# Mutating a nanobody against an SCP2 domain-containing protein

The target is an SCP2 domain-containing protein from Gammaproteobacteria.

Target sequence, possibly a single domain: MKVRQIAAIVALLSAPYYAQACLADGGVDGAIFASPAGTFEVAVAFHQAQKQGEISRSNQANWLTVQFLLMQKLQAGYSNQVFDVTLFDMAGQHFYRLIGDGKQVRLLPHEIPNKDYAEVVVTDVDVLTAMVRGKLSFSQAQTLGVVFNAEVSTPFEHLMQKSFS

Starting nanobody, numbered sequentially along the chain: QVQLQESGGGLVQAGGSLRLSCAASGSIEIIDEMGWYRQAPGKQREFVAISYNGKLYQAGSVKGRFTISRDNAKNTVYLQMNSLEPEDTAVYYCNVYYKGNDYWGQGTQVTVSA

A model of the two together, with the target as the first chain:
Amino acid sequence: MKVRQIAAIVALLSAPYYAQACLADGGVDGAIFASPAGTFEVAVAFHQAQKQGEISRSNQANWLTVQFLLMQKLQAGYSNQVFDVTLFDMAGQHFYRLIGDGKQVRLLPHEIPNKDYAEVVVTDVDVLTAMVRGKLSFSQAQTLGVVFNAEVSTPFEHLMQKSFS
Amino acid sequence: QVQLQESGGGLVQAGGSLRLSCAASGSIEIIDEMGWYRQAPGKQREFVAISYNGKLYQAGSVKGRFTISRDNAKNTVYLQMNSLEPEDTAVYYCNVYYKGNDYWGQGTQVTVSA
């Protein structure tokens, strides 16, 4: 975990849900970033999936457990895939970097992407929660529209589909 | 609803031991996941240990010193903390994941004096 830089400037619509979970480093205080393409689409898709009972919204999401379980699953399925993808958690308004370097997979929190958002994968902490707990496959999440842009990296997409089948 | 009661915190000298307990109550059956997290003053909350899917895990920073255990009949998770160091000083939180929801305890203070 990197330095605590609390800048709760955005996401007023979701603020009540995430006030306690907003301990993760998001954007830097005073930093400006635009939401990645697909953020609105994932938000709409999440809402529809929630109405249909496919996904639940957590009041006090435990990001630390979700990150730990995600990495346990990915490392178990990992072999030699090479990728470097940026993830955006819509609910938390945080960027993460997920890297497969040929030996292991690593997650780097609080990475601000470069100017080109074309390679950002958009999803949500509660989508990841459903996946790590076996309630939702990665392919199902893609079909529901709650994972956007995963095809920017074929090795990443395949690892996720394999690990969360 | 699930209610959590942590206990077992306190002040201890470096090298000492403490045992934390977290009991889950309410109209509940078997709990799927129970774990321990901690937050030192001015720092972010960090993972300590979890009972998940029949397996027990500890963070690398406490492995060998801290041991998590569980009593399913009482829906209670324990954290045995040995060889405590001043750096272990924190508020320790229990977390339970049950039927799609996370529940957090109010925390118990652990203070390790040099």

Every structure and binding effect described here was computed rather than measured.

## Step 1: Tyr97→Phe

The nanobody with Tyr97→Phe was a weaker predicted hit than its parent, the starting design. Tyr97, in CDR3, had rested against the target's Thr129 and Arg133. Phenylalanine kept the ring and dropped only the hydroxyl, yet the variant could not be placed reliably on the target. The contacts did not explain why.

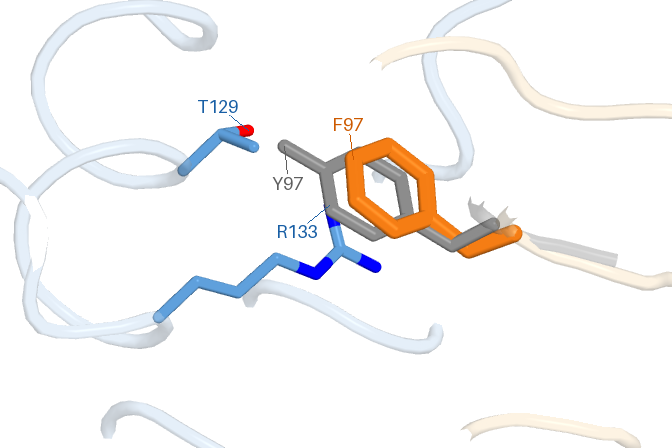
Tyr97→Phe beside Thr129 and Arg133, with the old side chain gray, the new one orange and target residues blue. Dashes in these pictures mark polar contacts in a single prediction; the discussion ignores those that don't recur across predictions.

## Step 2: Tyr57→Val

Swapped into the parent, Tyr57→Val impaired predicted binding. This CDR2 tyrosine had lain against the target's Phe68, and with valine the binding geometry became uncertain. A short, branched side chain probably could not replace the broad face of a ring.

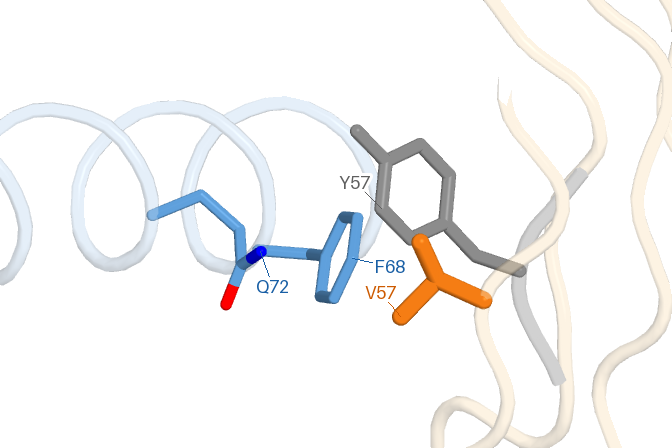
Tyr57→Val near the target's Phe68 and Gln72.

## Step 3: Ile28→Asp, Tyr97→Phe and Gly100→Leu

This variant's affinity was estimated to be lower than the parent's. Neither Ile28 in CDR1 nor Gly100 in CDR3 had touched the target consistently, and no dependable complex emerged after the changes. Tyr97→Phe had already lost alone, so the result said little about the other two mutations.

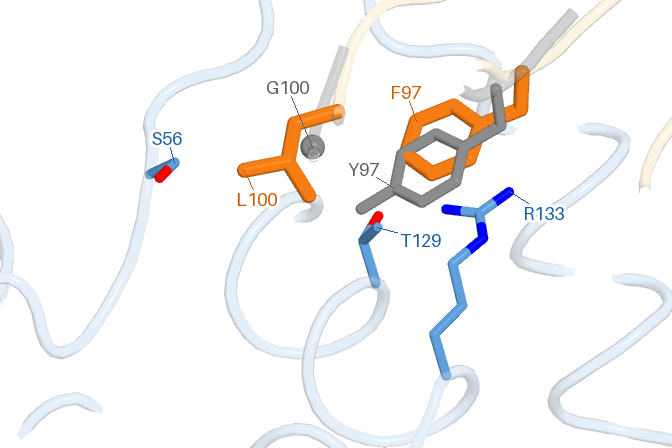
Tyr97→Phe and Gly100→Leu with the target's Ser56, Thr129 and Arg133.

## Step 4: Tyr52→Phe, Gln58→Lys and Asp102→Gly

These three mutations made a stronger predicted hit, which became the new parent. In CDR2, Phe52 kept tyrosine's contact with the target's Leu69 but gave up a hydrogen bond to the backbone of Val132. The nanobody's residue 58 had no lasting contact as either glutamine or lysine.

In CDR3, Asp102 had leaned on the target's Asn62, whereas glycine only grazed Asn59 and Gln60. Removing the side chain may have let CDR3 settle against that target loop, but no single mutation could be credited.

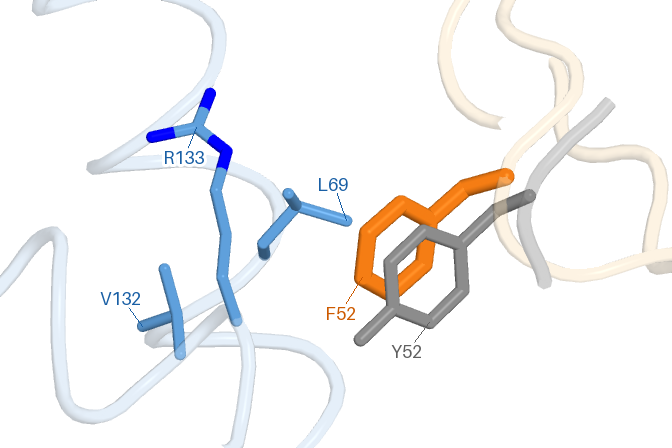
Tyr52→Phe with the target's Leu69, Val132 and Arg133.

## Step 5: Tyr57→Leu, Tyr97→Lys and Asn101→Val

Together, these mutations severely impaired predicted binding and left the nanobody's placement unresolved. In the new parent, Tyr57 touched the target's Phe68 and Gln72, Tyr97 met Arg133, and CDR3's Asn101 brushed Asn59. Losing both rings, and putting a positive lysine near an arginine, were plausible causes that could not be separated.

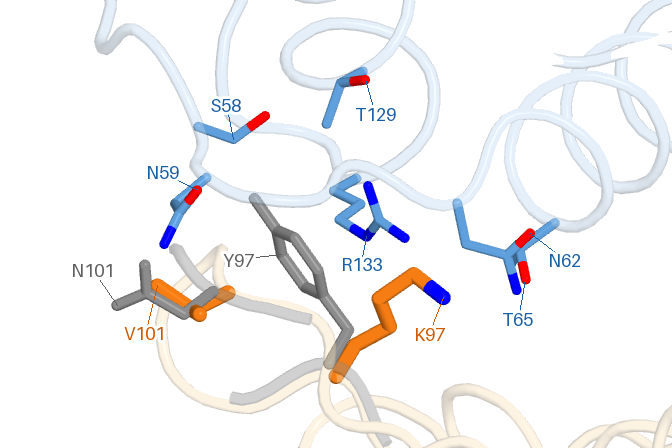
Tyr97→Lys and Asn101→Val laid onto the parent's pose, near the target's Ser58, Asn59, Thr129 and Arg133.

## Step 6: Glu33→Tyr, Ile50→Asp and Tyr97→Phe

The estimated affinity of this variant was far below the parent's, with no convincing complex. Glu33 in CDR1 had formed a salt bridge with the target's Arg133, which tyrosine cannot make. Ile50 in CDR2 had sat against the target's Phe68, a poor neighbor for a charged aspartate. Either change might have hurt, and the effect of Phe97 was obscured.

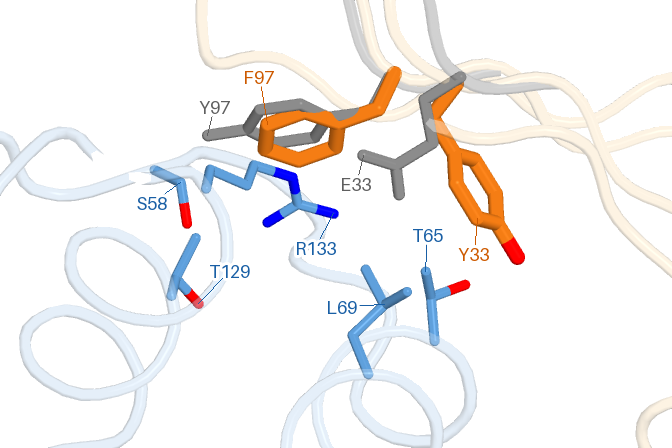
Tyr97→Phe and Glu33→Tyr laid onto the parent's pose, near the target's Leu69, Thr129 and Arg133.

## Step 7: Tyr97→Phe

On the current parent, Tyr97→Phe gave a stronger predicted hit and was carried forward. Phe97 kept the contact with the target's Arg133 and added one with Ser58. Nearby, the nanobody's Gly100 gained a backbone-to-backbone hydrogen bond with the target's Asn59.

The same mutation had lost in step 1, so its value depended on the changes from step 4. Perhaps Gly102 allowed a CDR3 shape that suited the less polar ring.

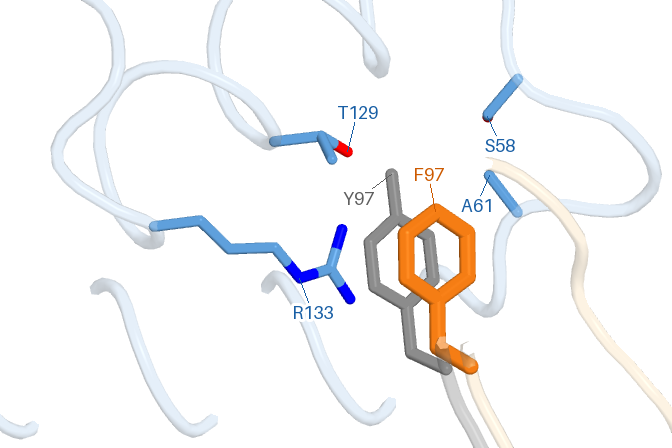
Tyr97→Phe among the target's Ser58, Ala61, Thr129 and Arg133.

## Step 8: Phe97→Trp

Introducing Phe97→Trp weakened predicted binding. Phenylalanine had fitted between the target's Ser58 and Arg133, while the tryptophan variant found no trustworthy position. Its larger double ring may have been too bulky for that space.

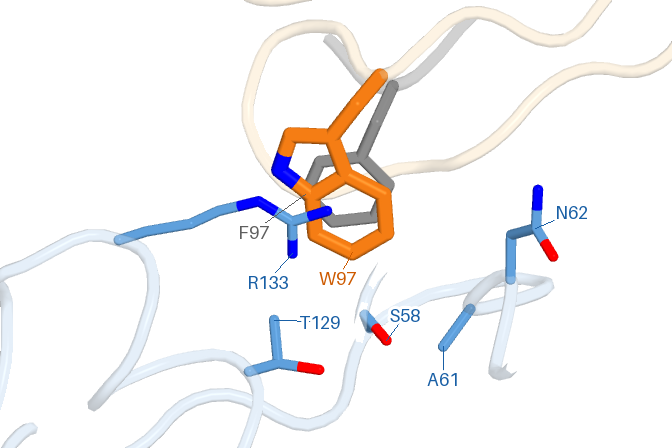
Phe97→Trp laid onto the parent's pose, near the target's Ser58, Thr129 and Arg133.

## Step 9: Asn95→His

The Asn95→His variant's affinity was estimated to be lower than the parent's. Asn95, in CDR3, had both touched and hydrogen-bonded to the target's Asn62. Histidine still touched Asn62 but bonded to the backbone of Gln60 instead. The compact amide, able to both donate and accept hydrogen bonds, seemed the better partner here.

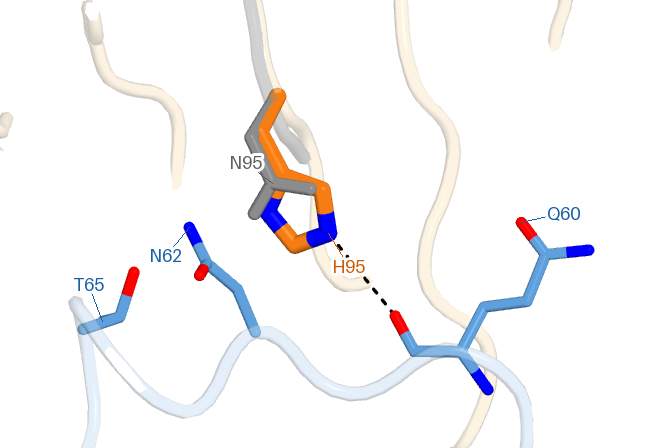
Asn95→His with the target's Gln60, Asn62 and Thr65.

## Step 10: Tyr57→His

The nanobody with Tyr57→His was a much weaker predicted hit. Tyrosine had spanned the target's Phe68 and Gln72, and with histidine the complex was poorly defined. Aromaticity alone was apparently not enough, perhaps because histidine is smaller and more polar.

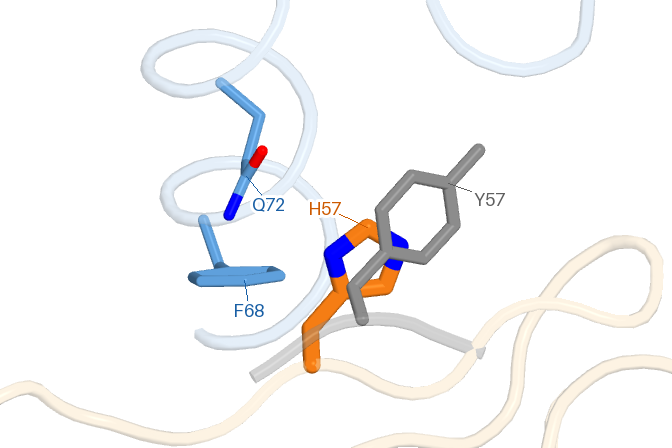
Tyr57→His beside the target's Phe68 and Gln72.

## Step 11: Phe52→His

Swapping in Phe52→His sharply reduced predicted binding and left no clear docking arrangement. Phe52 had nestled against the target's Leu69 and Arg133. Both tyrosine and phenylalanine had made the leucine contact, suggesting that this spot preferred a larger, greasier ring than histidine's.

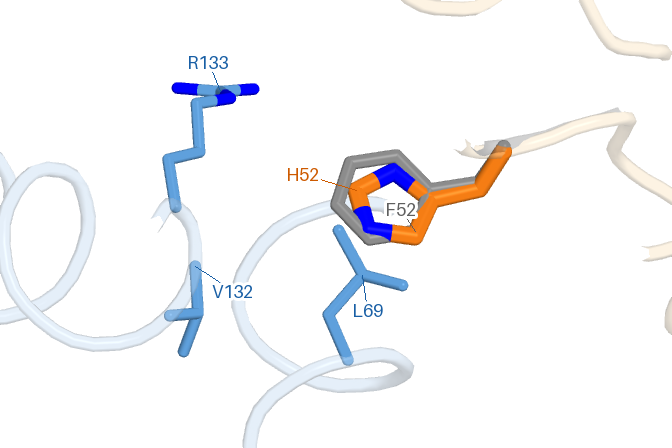
Phe52→His laid onto the parent's pose, near the target's Leu69, Val132 and Arg133.

## Step 12: Tyr57→Ser

Estimated affinity with Tyr57→Ser was far lower than the parent's, and the nanobody could not be positioned with confidence. Serine kept a hydroxyl but lacked the ring that had reached the target's Phe68 and Gln72. Alongside valine and histidine, it suggested that tyrosine's size and flat surface mattered.

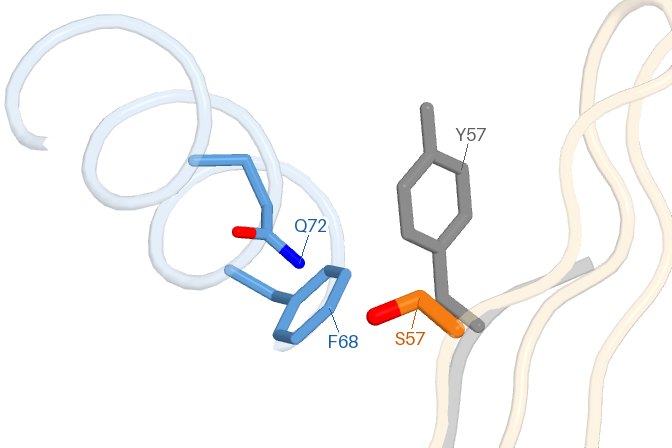
Tyr57→Ser laid onto the parent's pose, near the target's Phe68 and Gln72.

## Step 13: Ile50→Ser, Asn95→Leu and Phe97→Pro

This combination was a far weaker predicted hit, with no reliable binding mode. Serine shrank the hydrophobic surface facing the target's Phe68, and leucine could not reproduce the side-chain hydrogen bond to Asn62. Proline removed the ring between the target's Ser58 and Arg133 and may also have distorted CDR3. Any of these could have contributed.

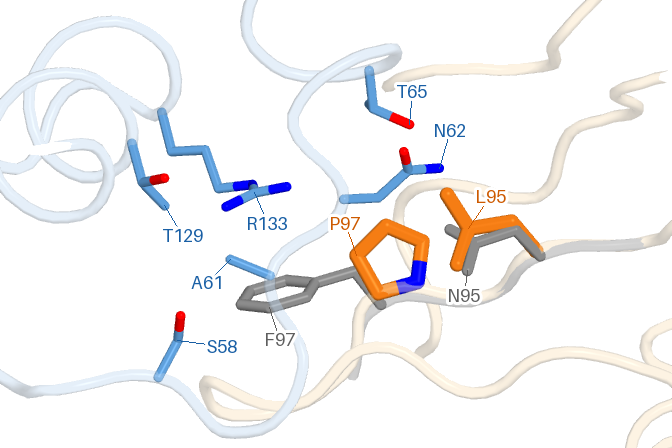
Phe97→Pro and Asn95→Leu laid onto the parent's pose, near the target's Ser58, Asn62 and Arg133.

## Step 14: Phe97→Tyr, Gly100→Asn and Gly102→Asp

Placed in the parent, these mutations impaired predicted binding. Tyr97 kept the target's Arg133 but lost Ser58. Asn100 touched and hydrogen-bonded to the target's Ser56, while Asp102 lay against Asn62 and bonded to its backbone. The nanobody's Glu33 also made closer contact with Arg133.

However, both glycines had formed backbone hydrogen bonds with the target's Asn59, and these disappeared. The new contacts apparently did not make up for the losses.

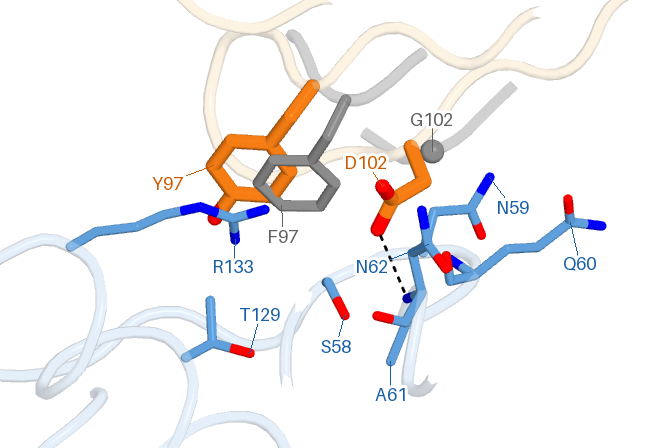
Phe97→Tyr and Gly102→Asp with the target's Ser58, Asn59, Asn62 and Arg133.

## Step 15: Gly102→Lys

The Gly102→Lys variant's estimated affinity fell far below the parent's, and its placement was uncertain. Gly102 had paired with the target's Asn59 backbone to backbone. A long, charged side chain may have crowded that close approach or disfavored a shape open to glycine.

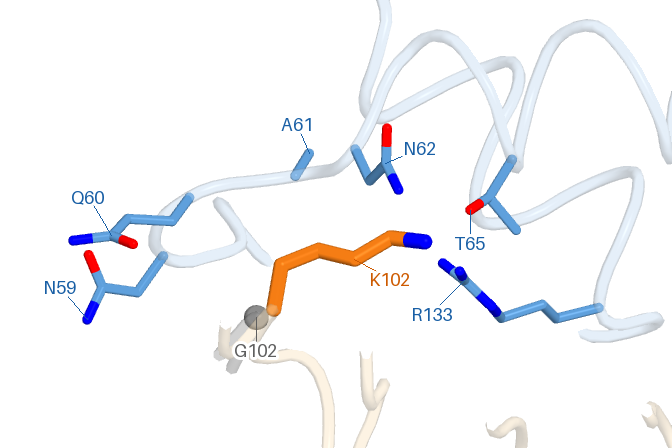
Gly102→Lys laid onto the parent's pose, near the target's Asn59, Gln60, Ala61 and Asn62.

## Step 16: Gly100→Leu

The nanobody with Gly100→Leu was a much stronger predicted hit and became the parent. Leu100 preserved the backbone hydrogen bond with the target's Asn59 and added side-chain contacts with Ser56 and Ser58. The nanobody's Phe97 also gained contact with the target's Thr129.

Leucine probably helped by covering more surface while keeping the backbone pairing, which the Asn100 variant had lost. Its earlier appearance in step 3, with other mutations and a different parent, had revealed none of this benefit.

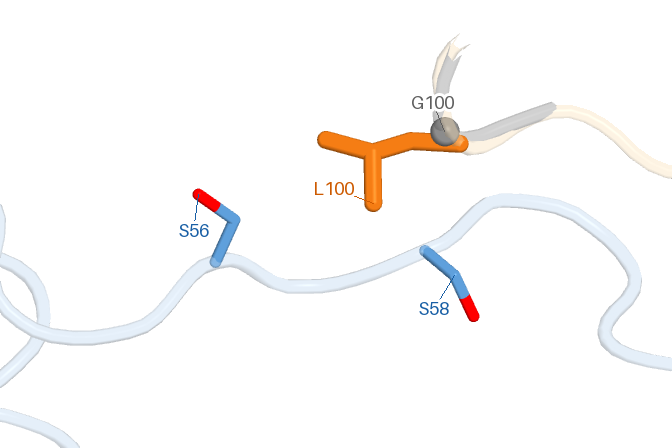
Gly100→Leu beside the target's Ser56 and Ser58.

## Step 17: Phe52→Gly, Tyr57→Arg and Asn101→Ala

Swapped in together, these mutations greatly weakened predicted binding and left the complex unresolved. Glycine removed the ring against the target's Leu69 and Arg133, and arginine replaced the one against Phe68 and Gln72. Alanine lacked the amide of Asn101, a residue that by now hydrogen-bonded to the target's Asn59. The cost could not be divided among them.

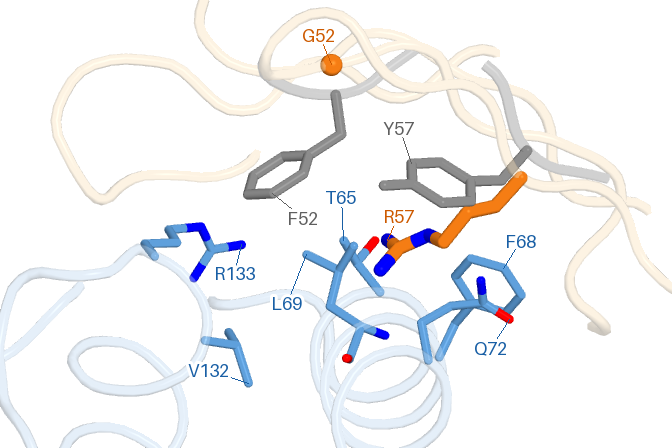
Tyr57→Arg and Phe52→Gly laid onto the parent's pose, near the target's Phe68, Leu69, Gln72 and Arg133.

## Step 18: Gly102→Asp

Affinity with Gly102→Asp was estimated to be far lower than the parent's, and no dependable pose remained. Aspartate had been accommodated in the starting design and in step 14, but without glycine's backbone bond to the target's Asn59. Since lysine had also lost here, having a side chain at all seemed a likelier problem than the sign of its charge.

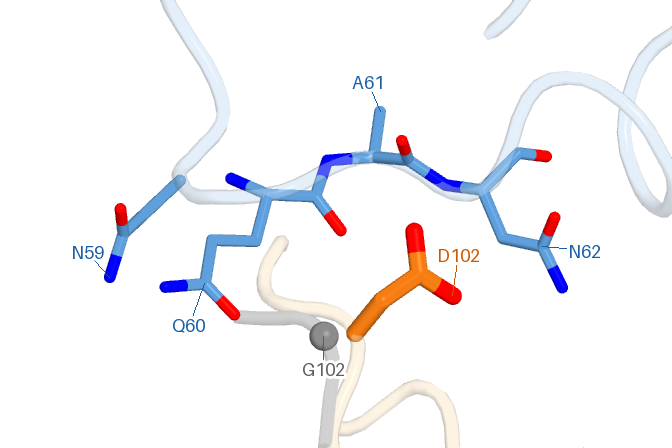
Gly102→Asp laid onto the parent's pose, near the target's Asn59, Gln60, Ala61 and Asn62.

## The best design

The best design came from step 16 and carried Tyr52→Phe, Gln58→Lys, Tyr97→Phe, Gly100→Leu and Asp102→Gly. Its predicted binding was far better than the starting nanobody's, though the modelled interface was only moderately confident.

Final sequence: QVQLQESGGGLVQAGGSLRLSCAASGSIEIIDEMGWYRQAPGKQREFVAISFNGKLYKAGSVKGRFTISRDNAKNTVYLQMNSLEPEDTAVYYCNVFYKLNGYWGQGTQVTVSA

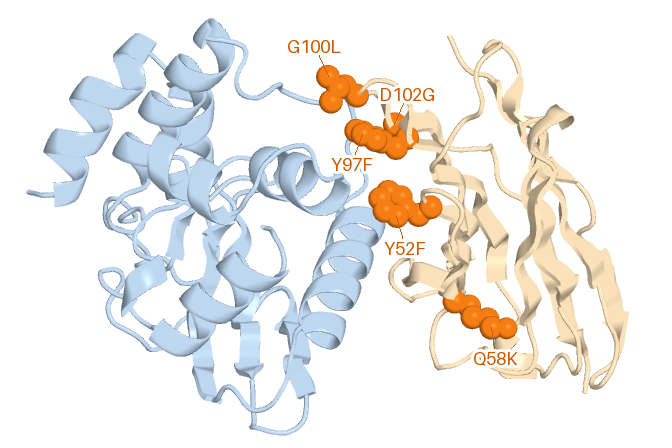
The final complex, with the target pale blue, the nanobody pale orange and side chains that differ from the start as orange spheres.

## What this target wants from a binder

Against the target's helices, the predictions favored six-membered aromatic rings: Tyr57 on Phe68 and Gln72, Phe52 on Leu69 and Arg133, and Phe97 on Thr129 and Arg133. Phe97 beat tyrosine only after the step 4 changes.

Along the target's loop, they favored a CDR3 with Leu100 covering Ser56 and Ser58, and with Leu100, Asn101 and Gly102 hydrogen-bonding to Asn59. The nanobody's Asn95 supplied a small amide for the target's Asn62.

The nanobody's Glu33 paired with the target's Arg133 and its Ile50 met Phe68, though neither was mutated alone. Framework residues Tyr37, Arg45, Phe47 and Trp104 went untested, and together contacted the target's Asn62, Leu64, Thr65 and Phe68.

In the nanobody, the predictions argued against smaller side chains at 57, histidine at 52 or 95, tryptophan at 97, and either charged replacement for Gly102.